# Substitutions in a nanobody designed against an ArnR1-like winged helix domain

The target is an ArnR1-like winged helix-turn-helix domain-containing protein from the TACK group.

Target sequence, possibly one domain of the protein: MRQSLRALCSWQAFLVAEGAKALGQSEKSYRSKLRIYFDILKAIELDGAAKPTHIMYKANLSYERLSKYLEELLASGLIQVLQNDEAKLYTLSTKGKKFVKEVEKAIRFVSAFGIEI

Starting nanobody, numbered sequentially along the chain: EVQLAESGGGLVEPGGSLRLSCAASGRTDSGSYMGWGRQAPGKQRELVATIKKNNTKLYVDSVKGRFTISRDNAKNTVYLQMNSLKPEDTAVYYCNAKFQDYDDYDHDSWGQGTQVTVSS

The two are predicted to dock like this:
């Protein structure tokens, strides 16, 4: 069964409008500090030991903002720095792994009630 | 499953040296990362040094320049050469293997630990 050309064009216009609306909402949305920390820690967890540039990409942060958050996470004992003369990598501490696990549980729990963190 | 056996701990004076060894055995191929962590009394376990599959070696700042990680693939053994030891290096040292397959944080393996005490 083939849709008419007119109907198909209407679907394409609808999909473009939905995509534009989603992008607009994403551009205006601000993450809580807890969500930003979680996104950083999760990016580090997935890599095992993560480069700053890869964390920037996965957590959607500028270098300046990421640097500030990484300092805070180091001070809280949630991450460690591993480095040599050529490379600097971040890894989760024992506390950091527990933090991620507990926040994941909290996200799942509140999502059951339609709440987003 | 991988089994990790540490050795080489002991009592040493400040400024002294120790060499830790970790023999790996088991049914799993070598992990993406091998390394050493330590846990001092009342503190969380922290990574100290790691060696990647490609021989990249990485250290925390507190041991950089004093500790050297190395690997002997023929013996399936990872070493930690610890020089210029300080009292704050006193801890139980654990060998670590980390596998980076799918969701690799679930595949951490740790040995039973070997005590290092730096005291006069």
């Amino acid at each position: 069964m083939r849709q008419s050309l007119r109907a198909l064009c209407s679907w394409q216009a609808f999909l473009v409008a939905e995509g534009a609306k989603a992008l607009g909402q994403s551009e205006k949305s601000y993450r809580s500090k807890l969500r930003i920390y979680f996104d950083i820690l999760k990016a580090i967890e997935l890599d095992g030991a993560a480069k700053p540039t890869h964390i920037m990409y996965k957590a959607n942060l500028s270098y300046e903002r990421l640097s500030k958050y990484l300092e805070e996470l180091l001070a809280s004992g949630l991450i460690q720095v591993l480095q040599n003369d050529e490379a600097k990598l971040y890894t989760l501490s024992t506390k950091g792994k527990k933090f991620v696990k507990e926040v994941e549980k909290a996200i799942r729990f509140v999502s059951a009630f339609g709440i987003e963190i | 499953e991988v089994q990790l056996a540490e050795s080489g701990g002991g009592l040493v004076e400040p400024g002294g040296s120790l060499r830790l060894s970790c023999a790996a055995s088991g049914r799993t191929d070598s992990g993406s990362y091998m390394g050493w962590g330590r846990q001092a009394p009342g503190k969380q376990r922290e990574l100290v040094a790691t060696i990647k599959k490609n021989n990249t070696k990485l250290y925390v700042d507190s041991v950089k320049g004093r500790f050297t990680i190395s690997r002997d693939n023929a013996k399936n053994t990872v070493y930690l050469q610890m020089n210029s030891l300080k009292p704050e290096d006193t801890a139980v040292y654990y060998c670590n293997a980390k596998f980076q397959d799918y969701d690799d944080y679930d595949h951490d393996s740790w040995g039973q630990g070997t005590q290092v005490t730096v005291s006069s």

All structures and binding effects described here are computed, not measured.

Trial 1. With Y105→W in the binder's CDR3, predicted binding is stronger. The tyrosine rests against target E45, whereas the larger tryptophan has no persistent partner on the target, so the contacts do not explain the gain. This variant becomes the current lead.

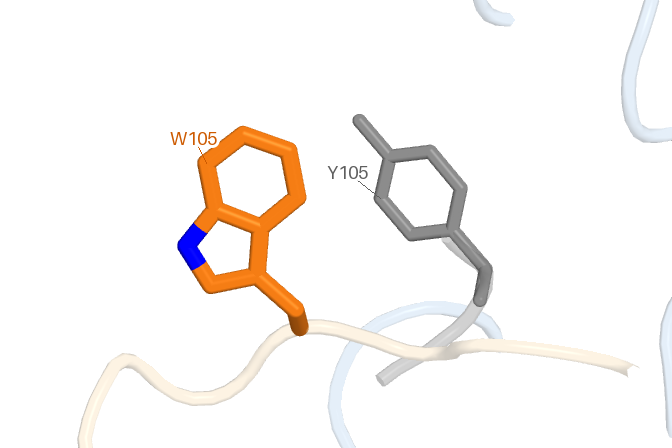
Y105→W, with the old binder overlaid on the new pose and no target residue near enough to draw; close-ups show old side chains in gray, new ones in orange and target residues in blue. Each close-up shows one of several predicted models, with close polar atoms joined by dashes; the text counts only contacts that most of the models share.

Trial 2. The CDR1 substitution Y33→L leaves predicted affinity about the same. Both side chains lie against target A49, whose methyl group seems equally suited to an aromatic or an aliphatic partner. Elsewhere, binder Q44 gains contact with target T94, while binder K52 approaches the like-charged target K51. The current lead stays.

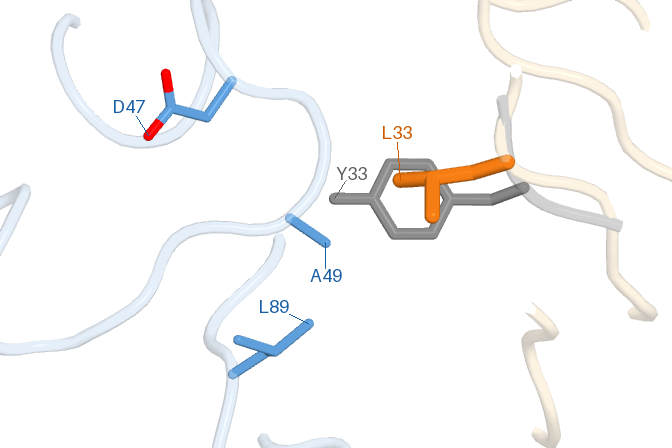
Y33→L with target D47, A49 and L89.

Trial 3. For Y59→K/K98→G/Q100→H, the predicted effect is strongly negative. In the current lead, CDR2 residue Y59 forms a main-chain hydrogen bond with target Q83, while in CDR3, K98 sits near the like-charged target K97 and Q100 grazes target D47. The variant yields no reliable complex and is dropped, with no way to tell which substitution is responsible.

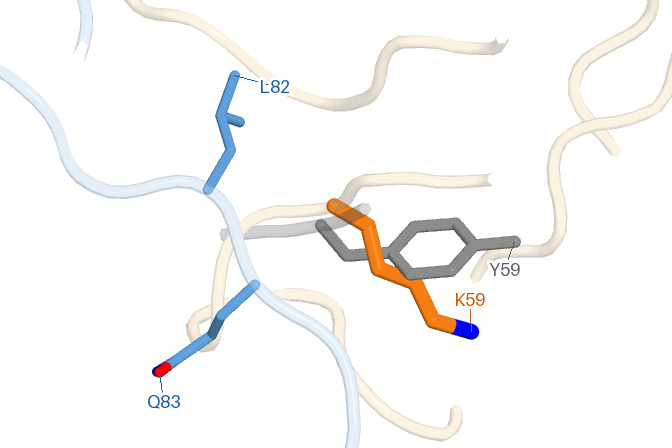
Y59→K beside target L82 and Q83, with the variant overlaid on the earlier pose.

Trial 4. Y59→I on its own makes predicted binding much weaker, and the binder can no longer be placed with confidence. Isoleucine could in principle make the same backbone hydrogen bond to target Q83. The tyrosine side chain may therefore matter indirectly, by holding this stretch of the binder in position, and it is retained.

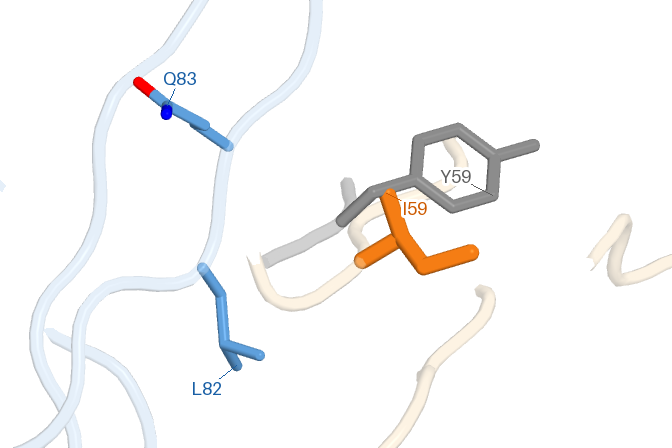
Y59→I with target L82 and Q83.

Trial 5. The neighboring substitution L58→I gives a variant that is far inferior by the score. Leucine lies across target L82, Q83, N84, A87 and L89, a partly hydrophobic strand surface, but with isoleucine no dependable pose emerges. The two are isomers, so shape is the likely cause: branching at the β-carbon may fit poorly here. Leucine stays.

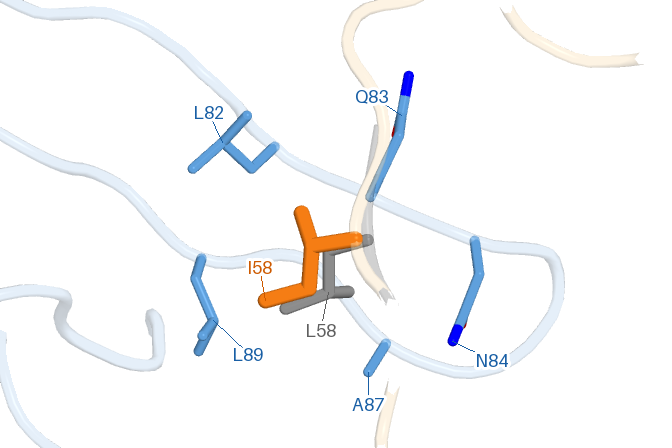
L58→I beside target L82, Q83, N84, A87 and L89, with the variant overlaid on the earlier pose.

Trial 6. With Y59→F, the predicted effect is roughly neutral, and the current lead stands. Phenylalanine preserves the main-chain hydrogen bond with target Q83. Set beside the isoleucine result, this suggests that the six-membered ring matters and the hydroxyl is dispensable.

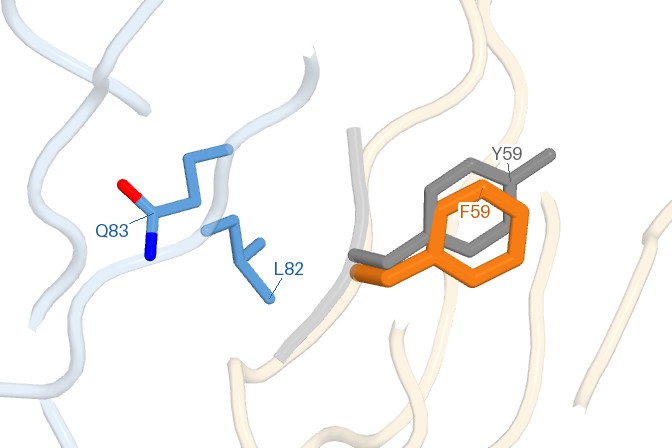
Y59→F with target L82 and Q83.

Trial 7. Predicted affinity is higher after D106→Y in CDR3. The aspartate only brushes target E45 and G48, whereas tyrosine settles against L46, D47 and G48, where a target helix runs into a loop. A broad, uncharged ring plausibly suits this acidic patch better than a short carboxylate. The variant takes over as the current lead.

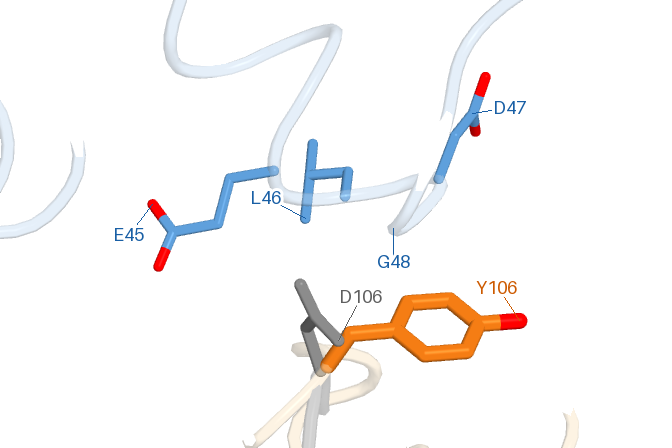
D106→Y with target E45, L46, D47 and G48.

Trial 8. T56→R/Y59→I/Y106→W leads to much weaker predicted binding and is discarded. The substitutions replace a threonine that skims target N84, the tyrosine paired with target Q83 and the ring covering target L46 to G48, and no trustworthy pose remains. Because Y59→I was already very damaging alone, little can be learned about the other two.

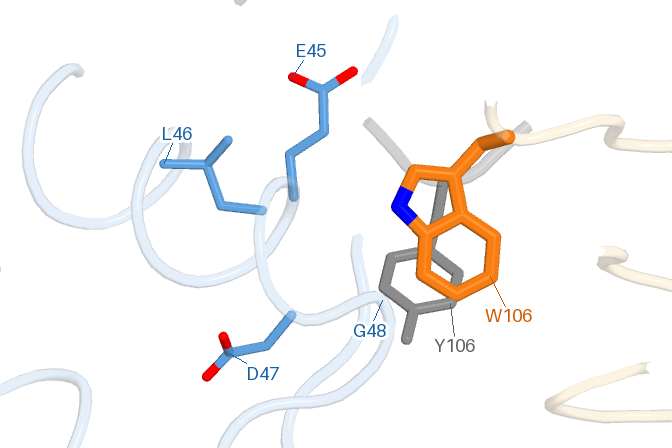
Y106→W beside target E45, L46, D47 and G48, with the variant overlaid on the earlier pose.

Trial 9. Under Y106→E, predicted affinity is far lower, and the complex cannot be modelled reliably. Glutamate removes the ring from target L46, D47 and G48 and may be repelled by target E45 and D47. Charge is probably not the whole explanation, since the original aspartate allowed a pose. Tyrosine is kept.

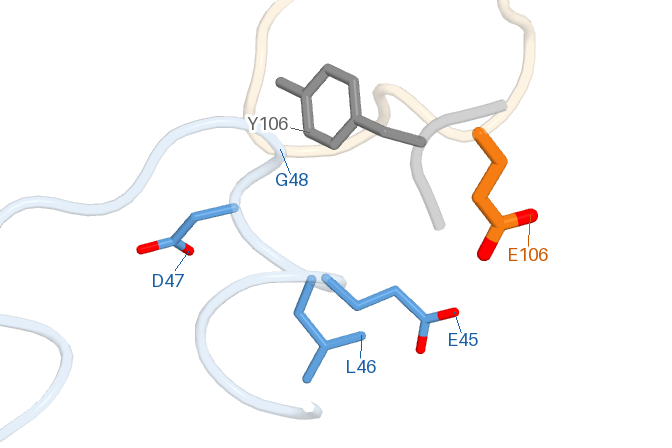
Y106→E with target E45, L46, D47 and G48.

Trial 10. The predicted effect of Y33→L/Y59→W/D108→Y is sharply negative, with no credible placement of the binder. In the current lead, Y33 touches target A49 and hydrogen-bonds to the backbone of target D47, Y59 pairs with target Q83, and D108 in CDR3 forms a salt bridge with target K97. Y33→L was neutral earlier, so the bulky tryptophan or the lost salt bridge is the likelier cause, though neither is isolated. None is adopted.

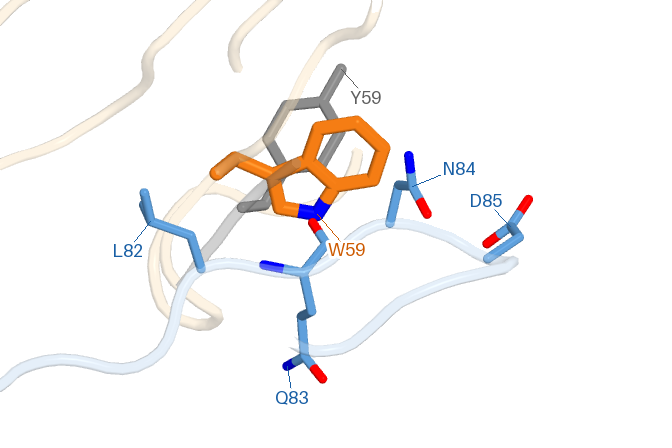
Y59→W with target L82, Q83, N84 and D85.

Trial 11. Y59→P is far inferior by the score and leaves the pose unresolved. Proline lacks both the aromatic ring and an amide hydrogen, and it restricts the backbone, so it is probably ill suited to main-chain pairing with target Q83. The current lead is unchanged.

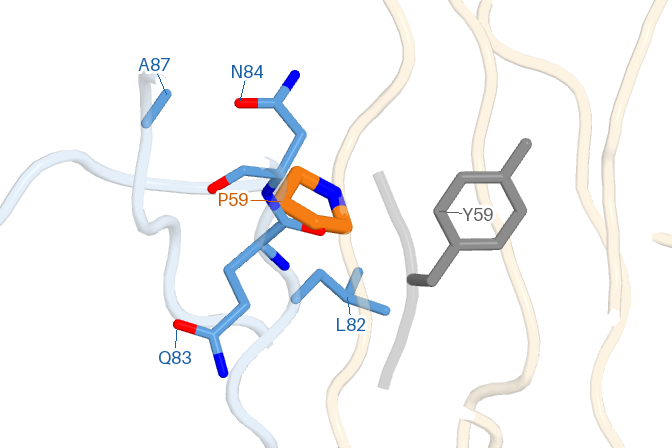
Y59→P beside target L82, Q83, N84 and A87, with the variant overlaid on the earlier pose.

Trial 12. Predicted binding is weaker with Y106→A, which is not kept. Alanine makes only glancing contact with target E45, in place of the tyrosine's packing against L46, D47 and G48. This suggests that the ring contributes in its own right, beyond removing the original negative charge.

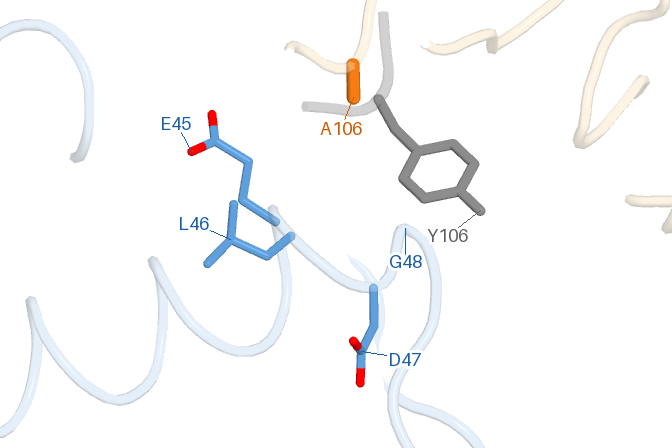
Y106→A with target E45, L46, D47 and G48.

Trial 13. Q100→R in CDR3 has a positive predicted effect. Glutamine scarcely reaches target L46, but the longer arginine hydrogen-bonds to its backbone. Free carbonyls at the end of a helix are good partners for a guanidinium group, and the nearby target acids may also favor the positive charge. This design is now the current lead.

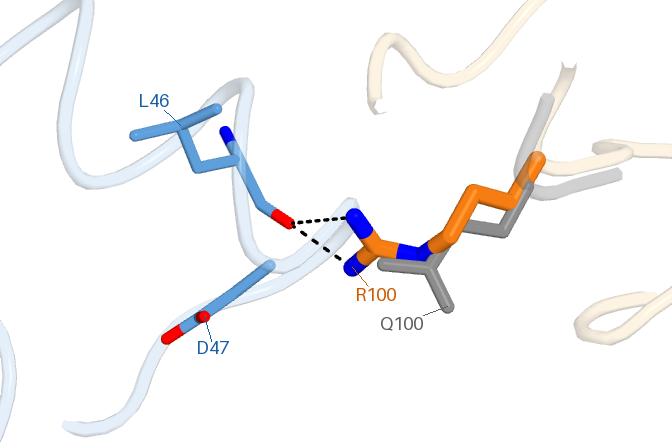
Q100→R with target L46 and D47.

Trial 14. S32→N/L58→F/D103→P is superior by the score and becomes the current lead. Binder positions 32 (CDR1) and 103 (CDR3) make no lasting target contact before or after. F58 keeps the leucine's contacts with target L82, Q83, N84 and L89 and also reaches A87, which leucine does only in some models. Binder Y33, V60 and K98 gain packing against target L89, L82 and G48, respectively. Meanwhile, Y33 and R100 lose their hydrogen bonds to the target backbone, and binder K64 leaves target N84. The ring at 58 is a plausible contributor, but no variant separates it from the other two substitutions.

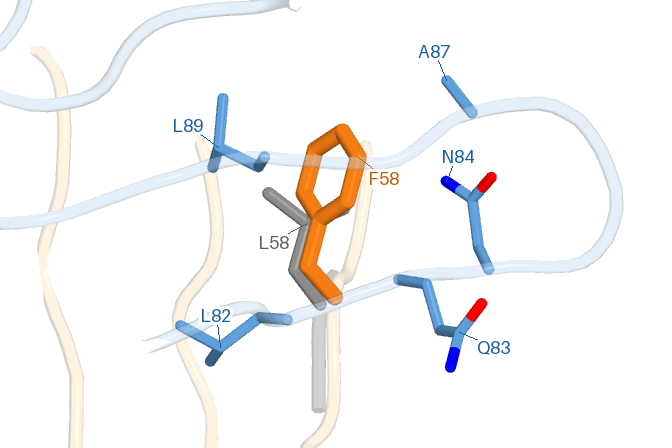
L58→F with target L82, Q83, N84, A87 and L89.

Trial 15. Predicted affinity is essentially unchanged by D104→Y in CDR3. The aspartate has no stable target contact and the tyrosine merely grazes target L46, apparently too little to matter. The current lead keeps D104.

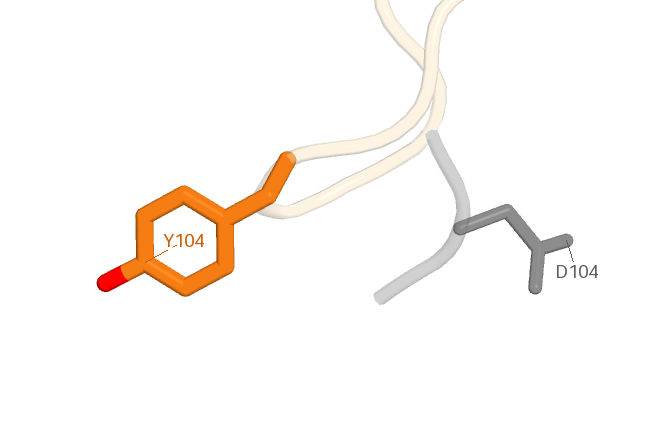
D104→Y, with the old binder overlaid on the new pose and no target residue near enough to draw.

Trial 16. With F58→V, predicted binding is much weaker, and no convincing complex forms. Valine is probably too short to span target L82, Q83, N84, A87 and L89 as phenylalanine does. It also shares isoleucine's β-branch, which supports the inference that this shape is unfavorable here. F58 remains.

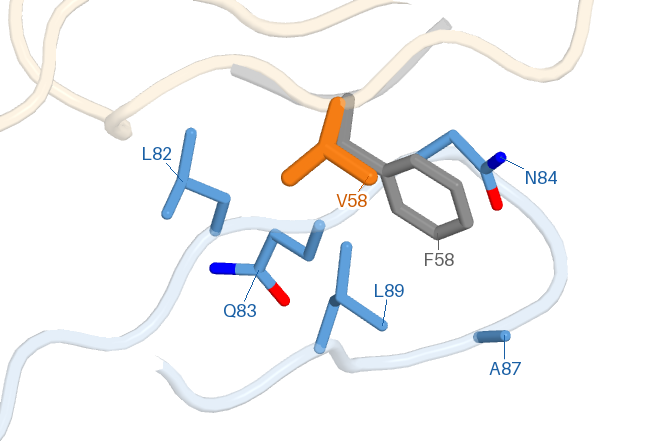
F58→V beside target L82, Q83, N84, A87 and L89, with the variant overlaid on the earlier pose.

Trial 17. For Y33→L/T56→K/K98→W, predicted affinity is higher, and all three are adopted. Binder K98 lay against target G48 and near the like-charged target K97; tryptophan removes that charge and covers target L46, D47 and G48. L33 contacts target G48 and A49, where tyrosine contacted A49 and L89, and K56 gives up the threonine's slight touch on target N84. The pose shifts: binder R100 regains its hydrogen bond to the L46 backbone, W105 leaves L46, and Y106 moves from D47 and G48 to pack against and hydrogen-bond with target E45. W98 offers the most obvious chemical explanation, but its share of the gain is not isolated.

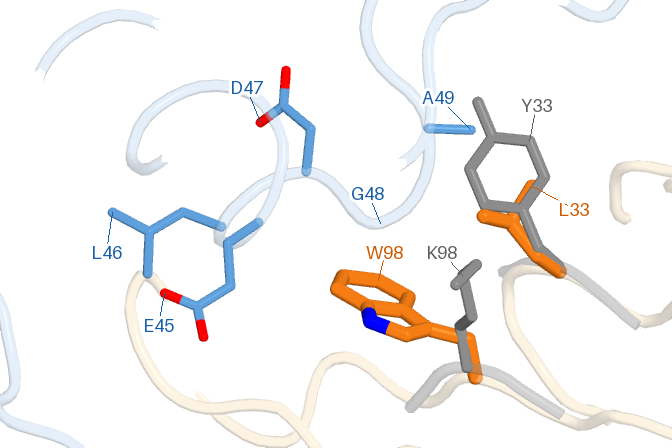
K98→W and Y33→L beside target E45, L46, D47, G48 and A49, with the old binder overlaid on the new pose.

The design from trial 17 is the best overall, with a confidently modelled interface and far stronger predicted binding than the starting nanobody. It carries S32→N/Y33→L/T56→K/L58→F/K98→W/Q100→R/D103→P/Y105→W/D106→Y.

Final sequence: EVQLAESGGGLVEPGGSLRLSCAASGRTDSGNLMGWGRQAPGKQRELVATIKKNNKKFYVDSVKGRFTISRDNAKNTVYLQMNSLKPEDTAVYYCNAWFRDYPDWYHDSWGQGTQVTVSS

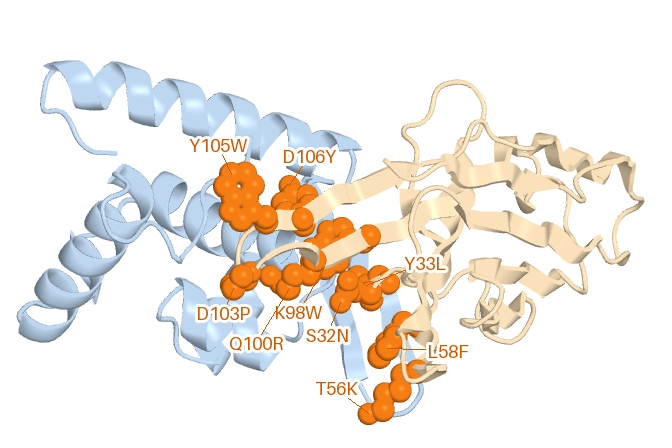
The final complex, with the target in pale blue, the binder in pale orange and side chains that differ from the start as orange spheres.

The predictions favor a binder that engages two main regions of this target. On the strand surface from target Q80 to T91, they favor leucine or phenylalanine at binder position 58 and tyrosine or phenylalanine at 59, whose backbone pairs with Q83. Binder L47, T50 and V60 add packing around target L82, while binder K57, D61 and K64 bond with target N84, Q83 and D85, respectively. Over target E45 to A49, they favor broad, uncharged rings and a cationic hydrogen-bond donor: Y106, R100 and, less certainly, W98, with leucine or tyrosine at 33. The final model also includes a salt bridge from binder D108 to target K97, contacts from framework Q44 and R45 to target T94 and K95, and packing of binder D104 and W105 near the target's N-terminus, though the worth of these contacts is not tested separately. The predictions argue against β-branched residues at 58, isoleucine or proline at 59, and acidic or very small side chains at 106.